Client: What is the starting design, and how does it sit on the target?

Consultant: It is a nanobody against a gamma-glutamylcyclotransferase family protein.

The target sequence is: MHHVFVYGTLRKEQTNAHYMQSAICIADKAWTYGKLFDTNEGYPAMTYSSEEKVYGEVYEVNDDILSKLDELEEYTGNAETDLYDRITQTVYVADREIEAYVYLAQDKNMLKKVIISGDWLKYQQGK

The starting nanobody sequence is: DVQLQASGGGSVQAGGSLRLSCVASQNITDFVSMGWYRQVPGSQRERVALIRGGFKVYAGSVEGRFTISRDNAKNSIYLQMNNLKPEDSAVYYCRALDFDTYWGQGTQVTVSS

Structure prediction before any mutation:
Amino acid sequence: MHHVFVYGTLRKEQTNAHYMQSAICIADKAWTYGKLFDTNEGYPAMTYSSEEKVYGEVYEVNDDILSKLDELEEYTGNAETDLYDRITQTVYVADREIEAYVYLAQDKNMLKKVIISGDWLKYQQGK
Amino acid sequence: DVQLQASGGGSVQAGGSLRLSCVASQNITDFVSMGWYRQVPGSQRERVALIRGGFKVYAGSVEGRFTISRDNAKNSIYLQMNNLKPEDSAVYYCRALDFDTYWGQGTQVTVSS
Repeated sequence: MHHVFVYGTLRKEQTNAHYMQSAICIADKAWTYGKLFDTNEGYPAMTYSSEEKVYGEVYEVNDDILSKLDELEEYTGNAETDLYDRITQTVYVADREIEAYVYLAQDKNMLKKVIISGDWLKYQQGK
Repeated sequence: DVQLQASGGGSVQAGGSLRLSCVASQNITDFVSMGWYRQVPGSQRERVALIRGGFKVYAGSVEGRFTISRDNAKNSIYLQMNNLKPEDSAVYYCRALDFDTYWGQGTQVTVSS
């Protein structure tokens, strides 16, 4: 079992939420250090930042779900052709810290517009 | 069920060109992404080119020589392969992703020196 932090279309009620259908949501309010961007393609991407926060959710997933997430994020471990990189990062939940996988932008061309709030759902509501 | 029909492989001398085609059984705008992969016997399948919305990404070994394109009206993607090298010889596979991954049957590309 793995922990995954999701901050965009994989979140509850978002366009790819069905990927998480059989996963266990262990935190529905979480954040990690990072800077969030709109790709202008209907989904976000984030980079690491020691000063800014990205808000999201944490799920417990098995190997099969993780494999489907890697497919969705076009992560193979080859930086030349991957859209996202999968790394392990500390995620903060109310009174706990959780080590979780996070998908970071690998292709800098995805970083179109900064989302100042760090929250994809809040950003879409303000549109 | 999604079906992908790849074609356009063949034999060519080094420096030549080939164009691969992949026709999907549904609107390709419904896929998250599509792409071309290749495999040499005894090796893992490797991504050659990817198209996802407005983004195109290529393996470094083919960048500048290969071009992925899409024609939504024909439910097709293409791979234009120029300045082919013997190391480009492989079975080429079309791939589409929505929630599931779908693969076409391979098409052989053979480049002789």

Numbering runs sequentially along each chain, with no antibody scheme. All structures and outcomes here are computed predictions of the interface, unconfirmed by experiment.

The binder's S33, R47, L50 and R95 gather around target E74, in a loop. CDR3 lies against the helices bearing target Y19, K68 and E71, while CDR2 reaches toward target E41 and M110.

Client: How does D100N, in the binder's CDR3, fare?

Consultant: It ranks about the same, and the starting design remains the running best. The salt bridge to target K68 becomes a hydrogen bond, so a neutral polar partner seems sufficient for that lysine.

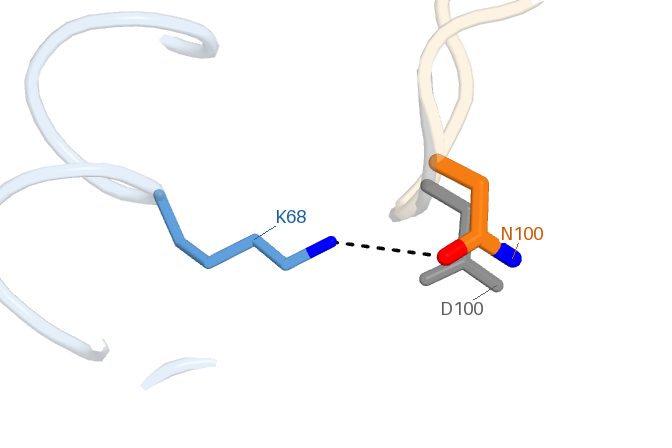
D100N beside target K68, with the old side chain gray, the new one orange and target residues blue. Throughout, dashed lines are the polar contacts of just the one model drawn; some don't hold up in repeat predictions, and the text doesn't count them.

Client: What about G53R with A59I, both in CDR2?

Consultant: This mutant ranks far worse. G53 only grazes target E41, and A59 target T81; with both enlarged, the binder has no reliable predicted placement. Crowding is possible, but neither replacement can be singled out.

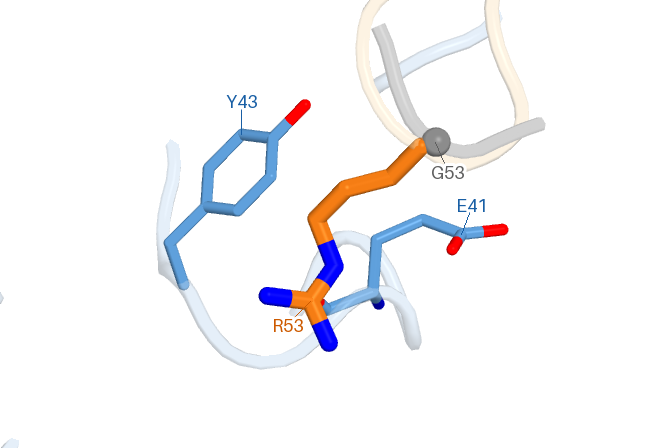
G53R with target E41 and Y43.

Client: And S33D, in CDR1?

Consultant: The modelled interface deteriorates sharply. Serine donates a hydrogen bond to target E74, whereas aspartate would put one negative charge beside another. No dependable binding arrangement emerges.

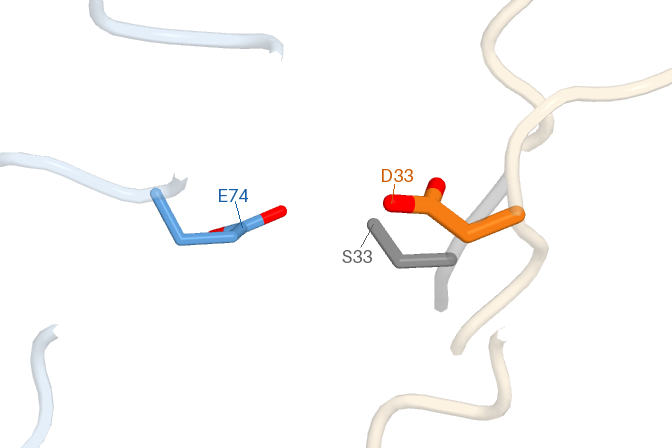
S33D with target E74.

Client: What does the opposite charge, S33K, do?

Consultant: It also ranks far worse, with the docking uncertain. Lysine could in principle pair with target E74, so charge repulsion cannot explain both results. The position probably needs a small, neutral hydrogen-bond donor, especially with binder R47 and R95 already engaging that glutamate.

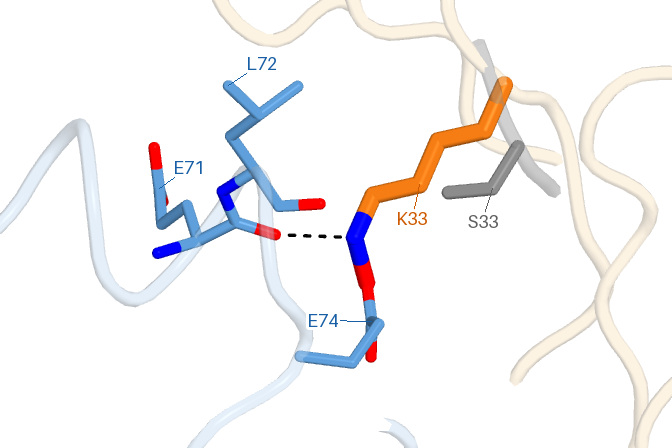
S33K with target E71, L72 and E74.

Client: How about V32I in CDR1 together with L97D in CDR3?

Consultant: The pair ranks far worse. V32 rests against target L72 and L97 against target E71, but the mutant finds no convincing position. An aspartate near E71 could be repelled, or isoleucine could crowd L72; the effects are not separated.

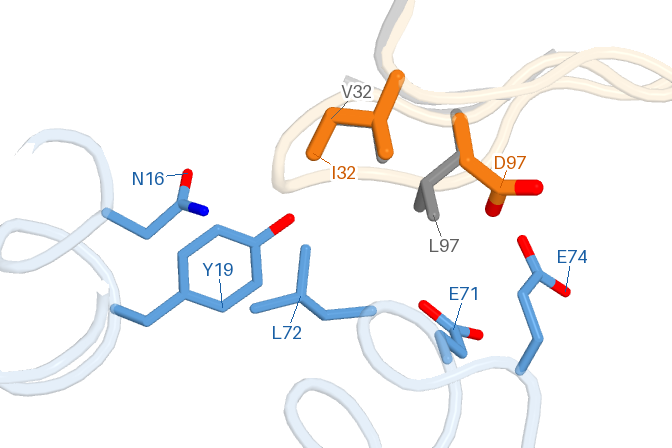
V32I and L97D laid onto the earlier design's pose, with target N16, Y19, E71, L72 and E74.

Client: And R95K with L97N, both in CDR3?

Consultant: There is a large deterioration, and the predicted placement is unreliable. Lysine keeps the charge that R95 offers target E74, but has less reach and fewer hydrogen-bond donors. Asparagine gives up the nonpolar surface that L97 lays against target E71. Either could matter.

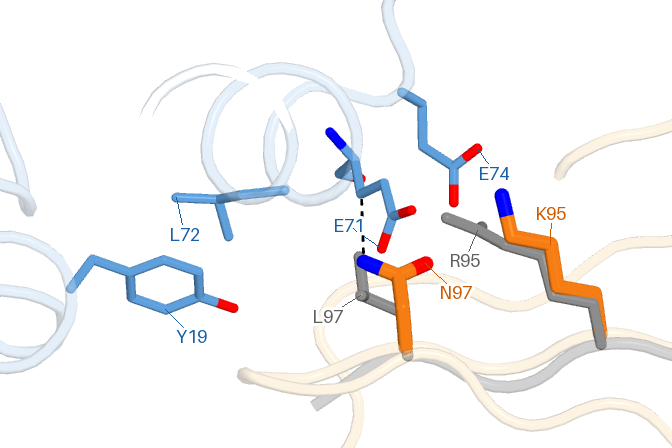
R95K and L97N with target Y19, E71, L72 and E74.

Client: What happens with A59S, in CDR2?

Consultant: The ranking is essentially unchanged. Alanine brushes target T81, and serine brushes E80 and T81. The added hydroxyl finds no firm partner at this edge of the interface, and the running best stays.

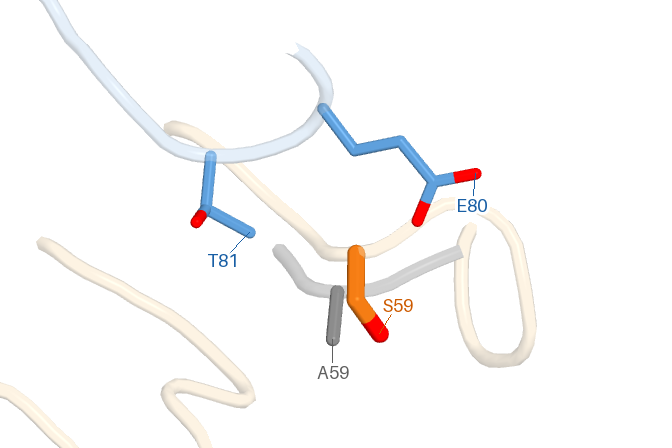
A59S with target E80 and T81.

Client: What of Y58D in CDR2 plus F99G in CDR3?

Consultant: That mutant ranks far worse and cannot be positioned with confidence. Y58 only skims target E80 and T81, while F99 nestles against target H18, Y19 and K68. Losing that ring is a plausible cause, though the new aspartate near E80 may contribute.

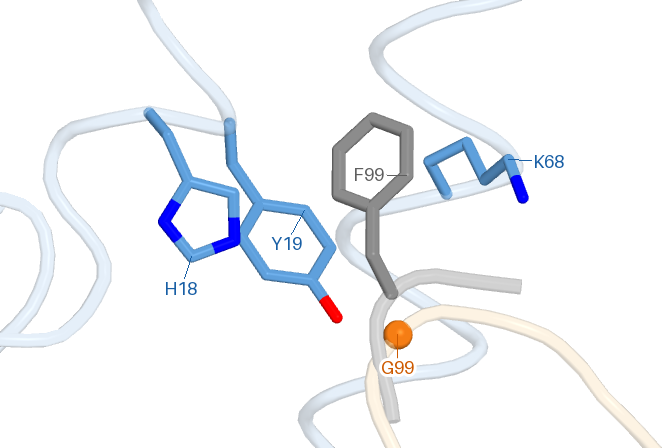
F99G with target H18, Y19 and K68.

Client: How does S33K do alongside D98W, in CDR3?

Consultant: The modelled interface deteriorates heavily, leaving no trustworthy arrangement. In the running best, S33 bonds to target E74 and the backbone of D98 to target Y19. S33K does comparable damage alone, so we learn only that tryptophan does not rescue it.

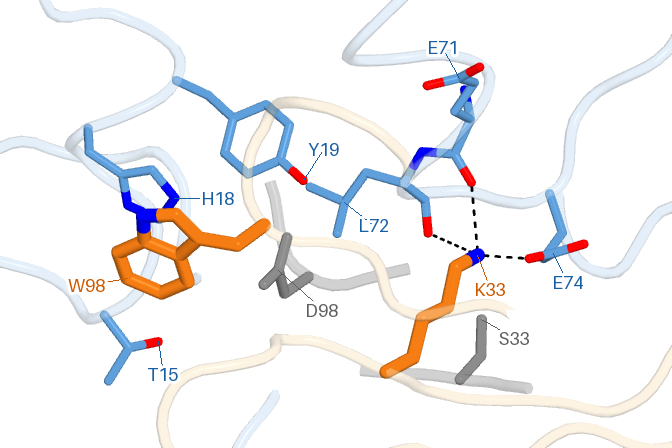
S33K and D98W with target T15, H18, Y19, E71, L72 and E74.

Client: And F55H, in CDR2?

Consultant: It ranks better and becomes the running best. Phenylalanine lies against target T39, E41, N109 and M110, while histidine keeps only the packing with M110. A smaller, more polar ring may suit these largely polar surroundings, though the contacts alone do not explain the gain.

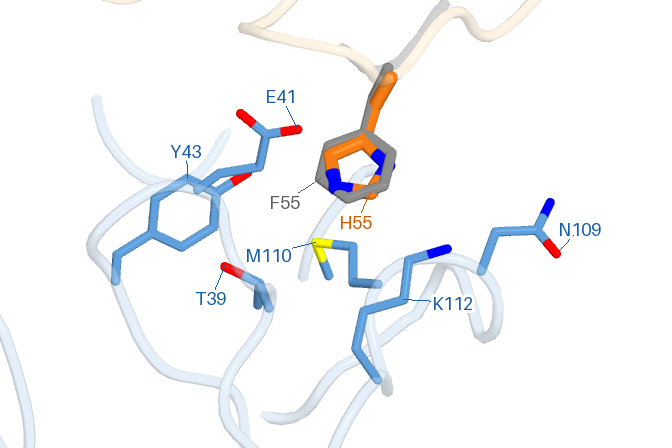
F55H with target T39, E41, Y43, N109, M110 and K112.

Client: What does R52Y, also in CDR2, do to that design?

Consultant: It ranks far worse. In the running best, R52 forms a salt bridge with target E74, lies against Y43 and L83, and hydrogen-bonds to the L72 backbone. Tyrosine keeps that hydrogen bond and packs against all of these residues, but cannot form the salt bridge. Binder R47 also loses target D82, and binder L50 loses target L83. Those losses may outweigh the added packing.

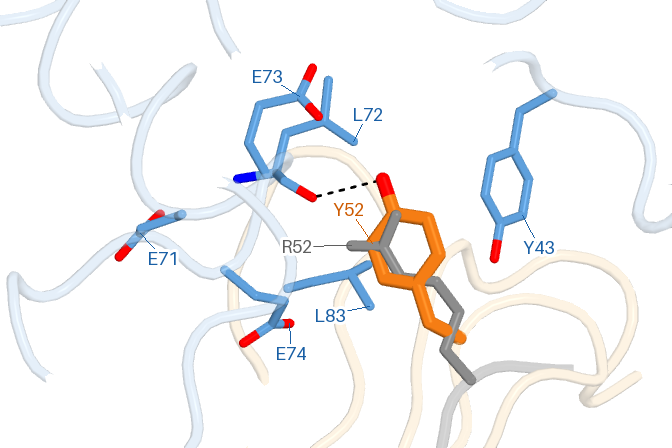
R52Y with target Y43, E71, L72, E73, E74 and L83.

Client: How about V57A in CDR2 with F99M in CDR3?

Consultant: Together they rank worse, so neither is carried forward. Alanine gives up valine's packing on target T81 and only grazes L83 and D107. Methionine retains target H18, Y19 and the backbone bond to K68, but no longer packs against that lysine. A flexible chain may fill this spot less well than a ring, although the pair leaves the cause open.

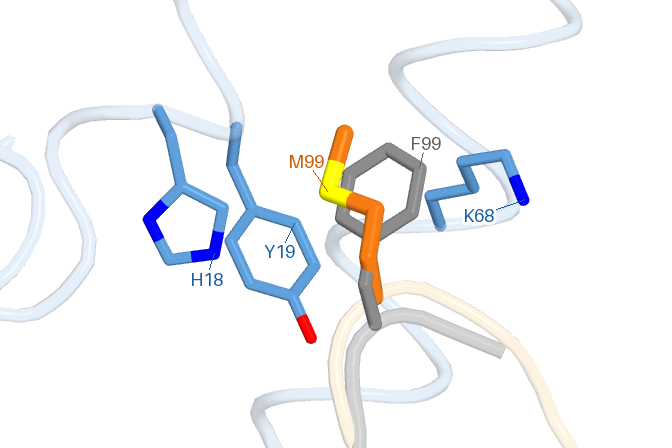
F99M with target H18, Y19 and K68.

Client: And R52Y combined with G53Y?

Consultant: The modelled interface improves, making this the running best, with H55 retained. Y52 again trades the salt bridge for packing among target Y43, L72, E74 and L83. Where glycine hardly reaches target E41, Y53 hydrogen-bonds to target N16 and leans on Y43. Binder V57 also shifts from target T81 to L83.

The R47 and L50 contacts lost with R52Y alone are lost here too, so Y53 appears to more than compensate. Whether it helps without Y52 is unknown.

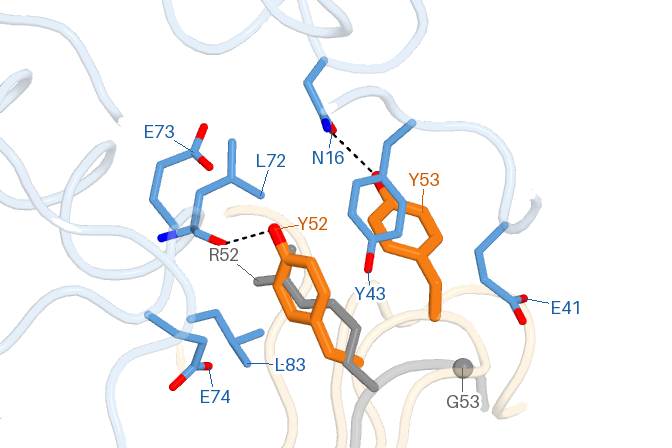
R52Y and G53Y with target N16, E41, Y43, L72, E73, E74 and L83.

Client: What about Y52N with R95S?

Consultant: This mutant ranks far worse, and its placement is doubtful. It removes both the ring lying across target Y43, L72, E74 and L83 and the arginine paired with E74. Short polar side chains probably cannot do those jobs, but each one's share is unclear.

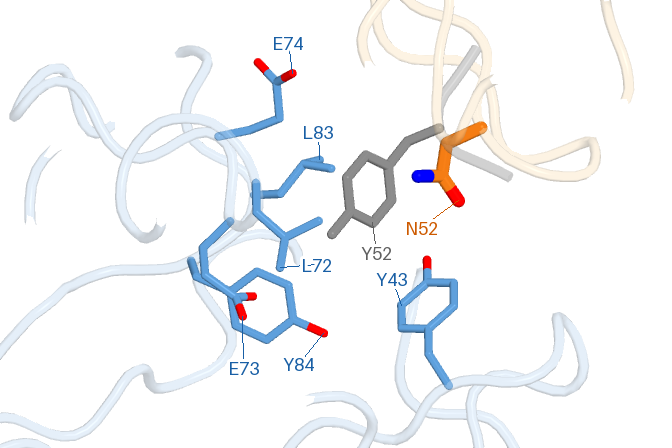
Y52N laid onto the earlier design's pose, with target Y43, L72, E73, E74, L83 and Y84.

Client: How does F99S fare by itself?

Consultant: The modelled interface deteriorates greatly. Serine hydrogen-bonds to target H18, but the packing against H18, Y19 and K68 disappears, as does the backbone bond to K68. This points to a need for nonpolar bulk, consistent with the mutants carrying glycine or methionine here.

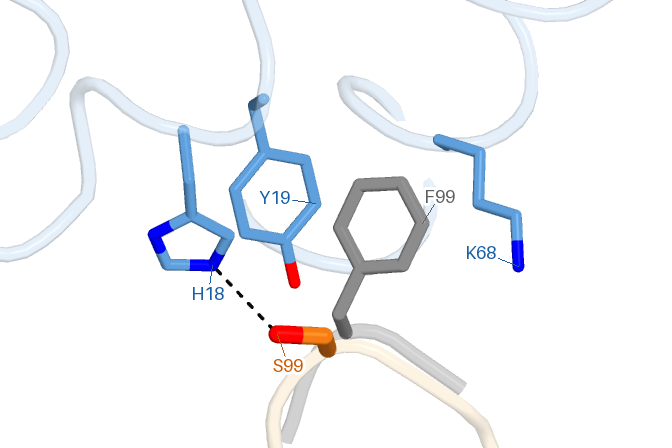
F99S with target H18, Y19 and K68.

Client: And D100R, next door?

Consultant: It ranks worse. The salt bridge with target K68 gives way to a glancing contact between like charges, and a new backbone bond from binder F99 to target Y19 does not offset it. Since asparagine is tolerated earlier, this position seems to need a hydrogen-bond acceptor more than a negative charge.

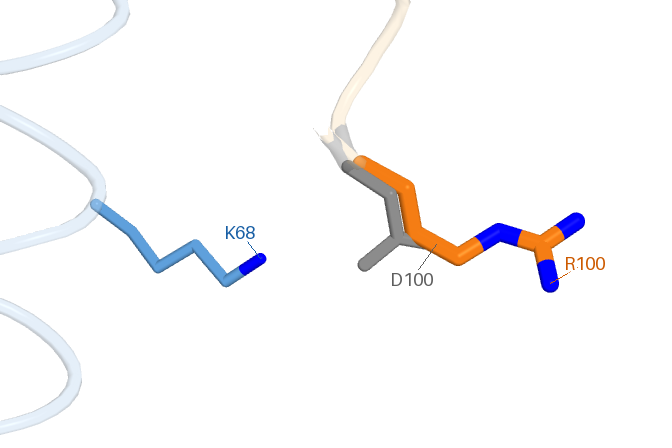
D100R with target K68.

Client: What does R95H do?

Consultant: The modelled interface deteriorates. Arginine pairs with target E74, whereas the shorter, mostly neutral histidine makes no consistent target contact. Binder L97 also comes away from target E71, suggesting that R95 helps hold CDR3 in place.

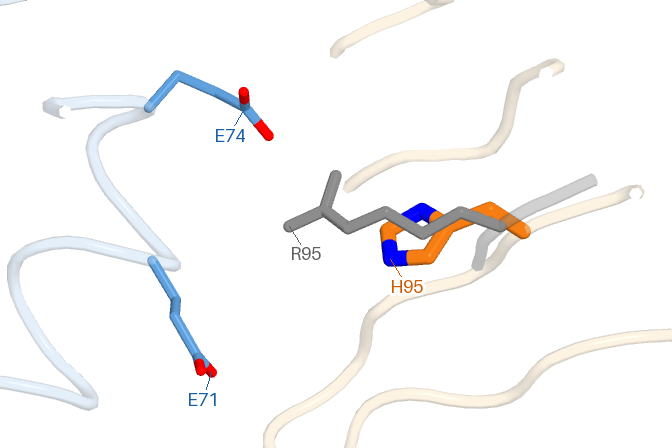
R95H with target E71 and E74.

Client: And V57A alone?

Consultant: It ranks better and takes over as the running best. Valine presses against target L83, while alanine only skims L83 and D107. Trimming it may let neighbours settle: binder L50 regains target L83, R47 regains D82, and H55 hydrogen-bonds to D107. The earlier pairing with F99M lacks the two CDR2 tyrosines, so this gain does not prove methionine responsible there.

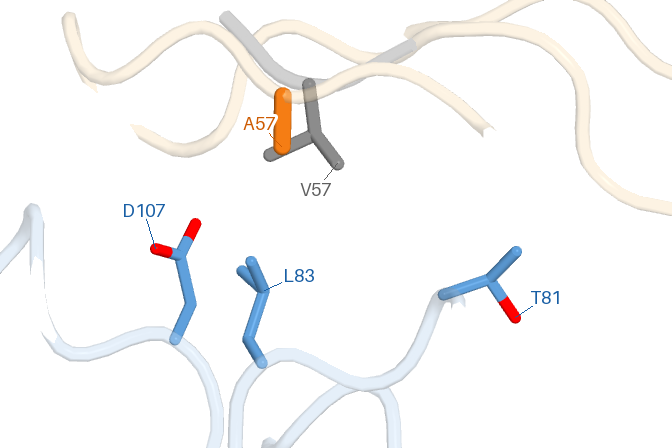
V57A with target T81, L83 and D107.

Client: Which design comes out best overall?

Consultant: The one carrying R52Y, G53Y, F55H and V57A, all in CDR2. It ranks far better than the start, with a confidently predicted interface.

Its sequence is: DVQLQASGGGSVQAGGSLRLSCVASQNITDFVSMGWYRQVPGSQRERVALIYYGHKAYAGSVEGRFTISRDNAKNSIYLQMNNLKPEDSAVYYCRALDFDTYWGQGTQVTVSS

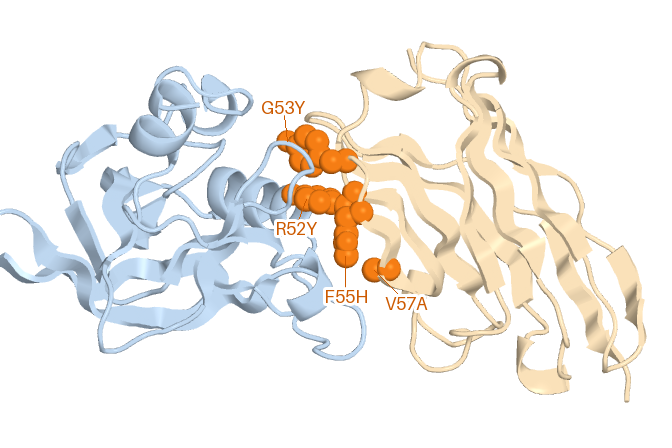
The final complex, with the target pale blue, the binder pale orange and side chains that differ from the start as orange spheres.

Client: So what does this target want from a binder?

Consultant: The predictions favor surrounding target E74 with a small, neutral donor at binder position 33 and arginines at 47 and 95. They favor an aromatic ring at 99 against target Y19 and K68, and an acceptor at 100 for that lysine. Binder V32, L50 and L97 supply nonpolar packing throughout the successive running bests, though none is tested alone.

In CDR2, they favor tyrosines at 52 and 53 together, covering target Y43 and reaching N16, with histidine at 55 near M110 and, in that setting, alanine at 57. They argue against either charge at 33, a shorter side chain at 95, a small one at 99, arginine at 100, and tyrosine at 52 without its partner at 53.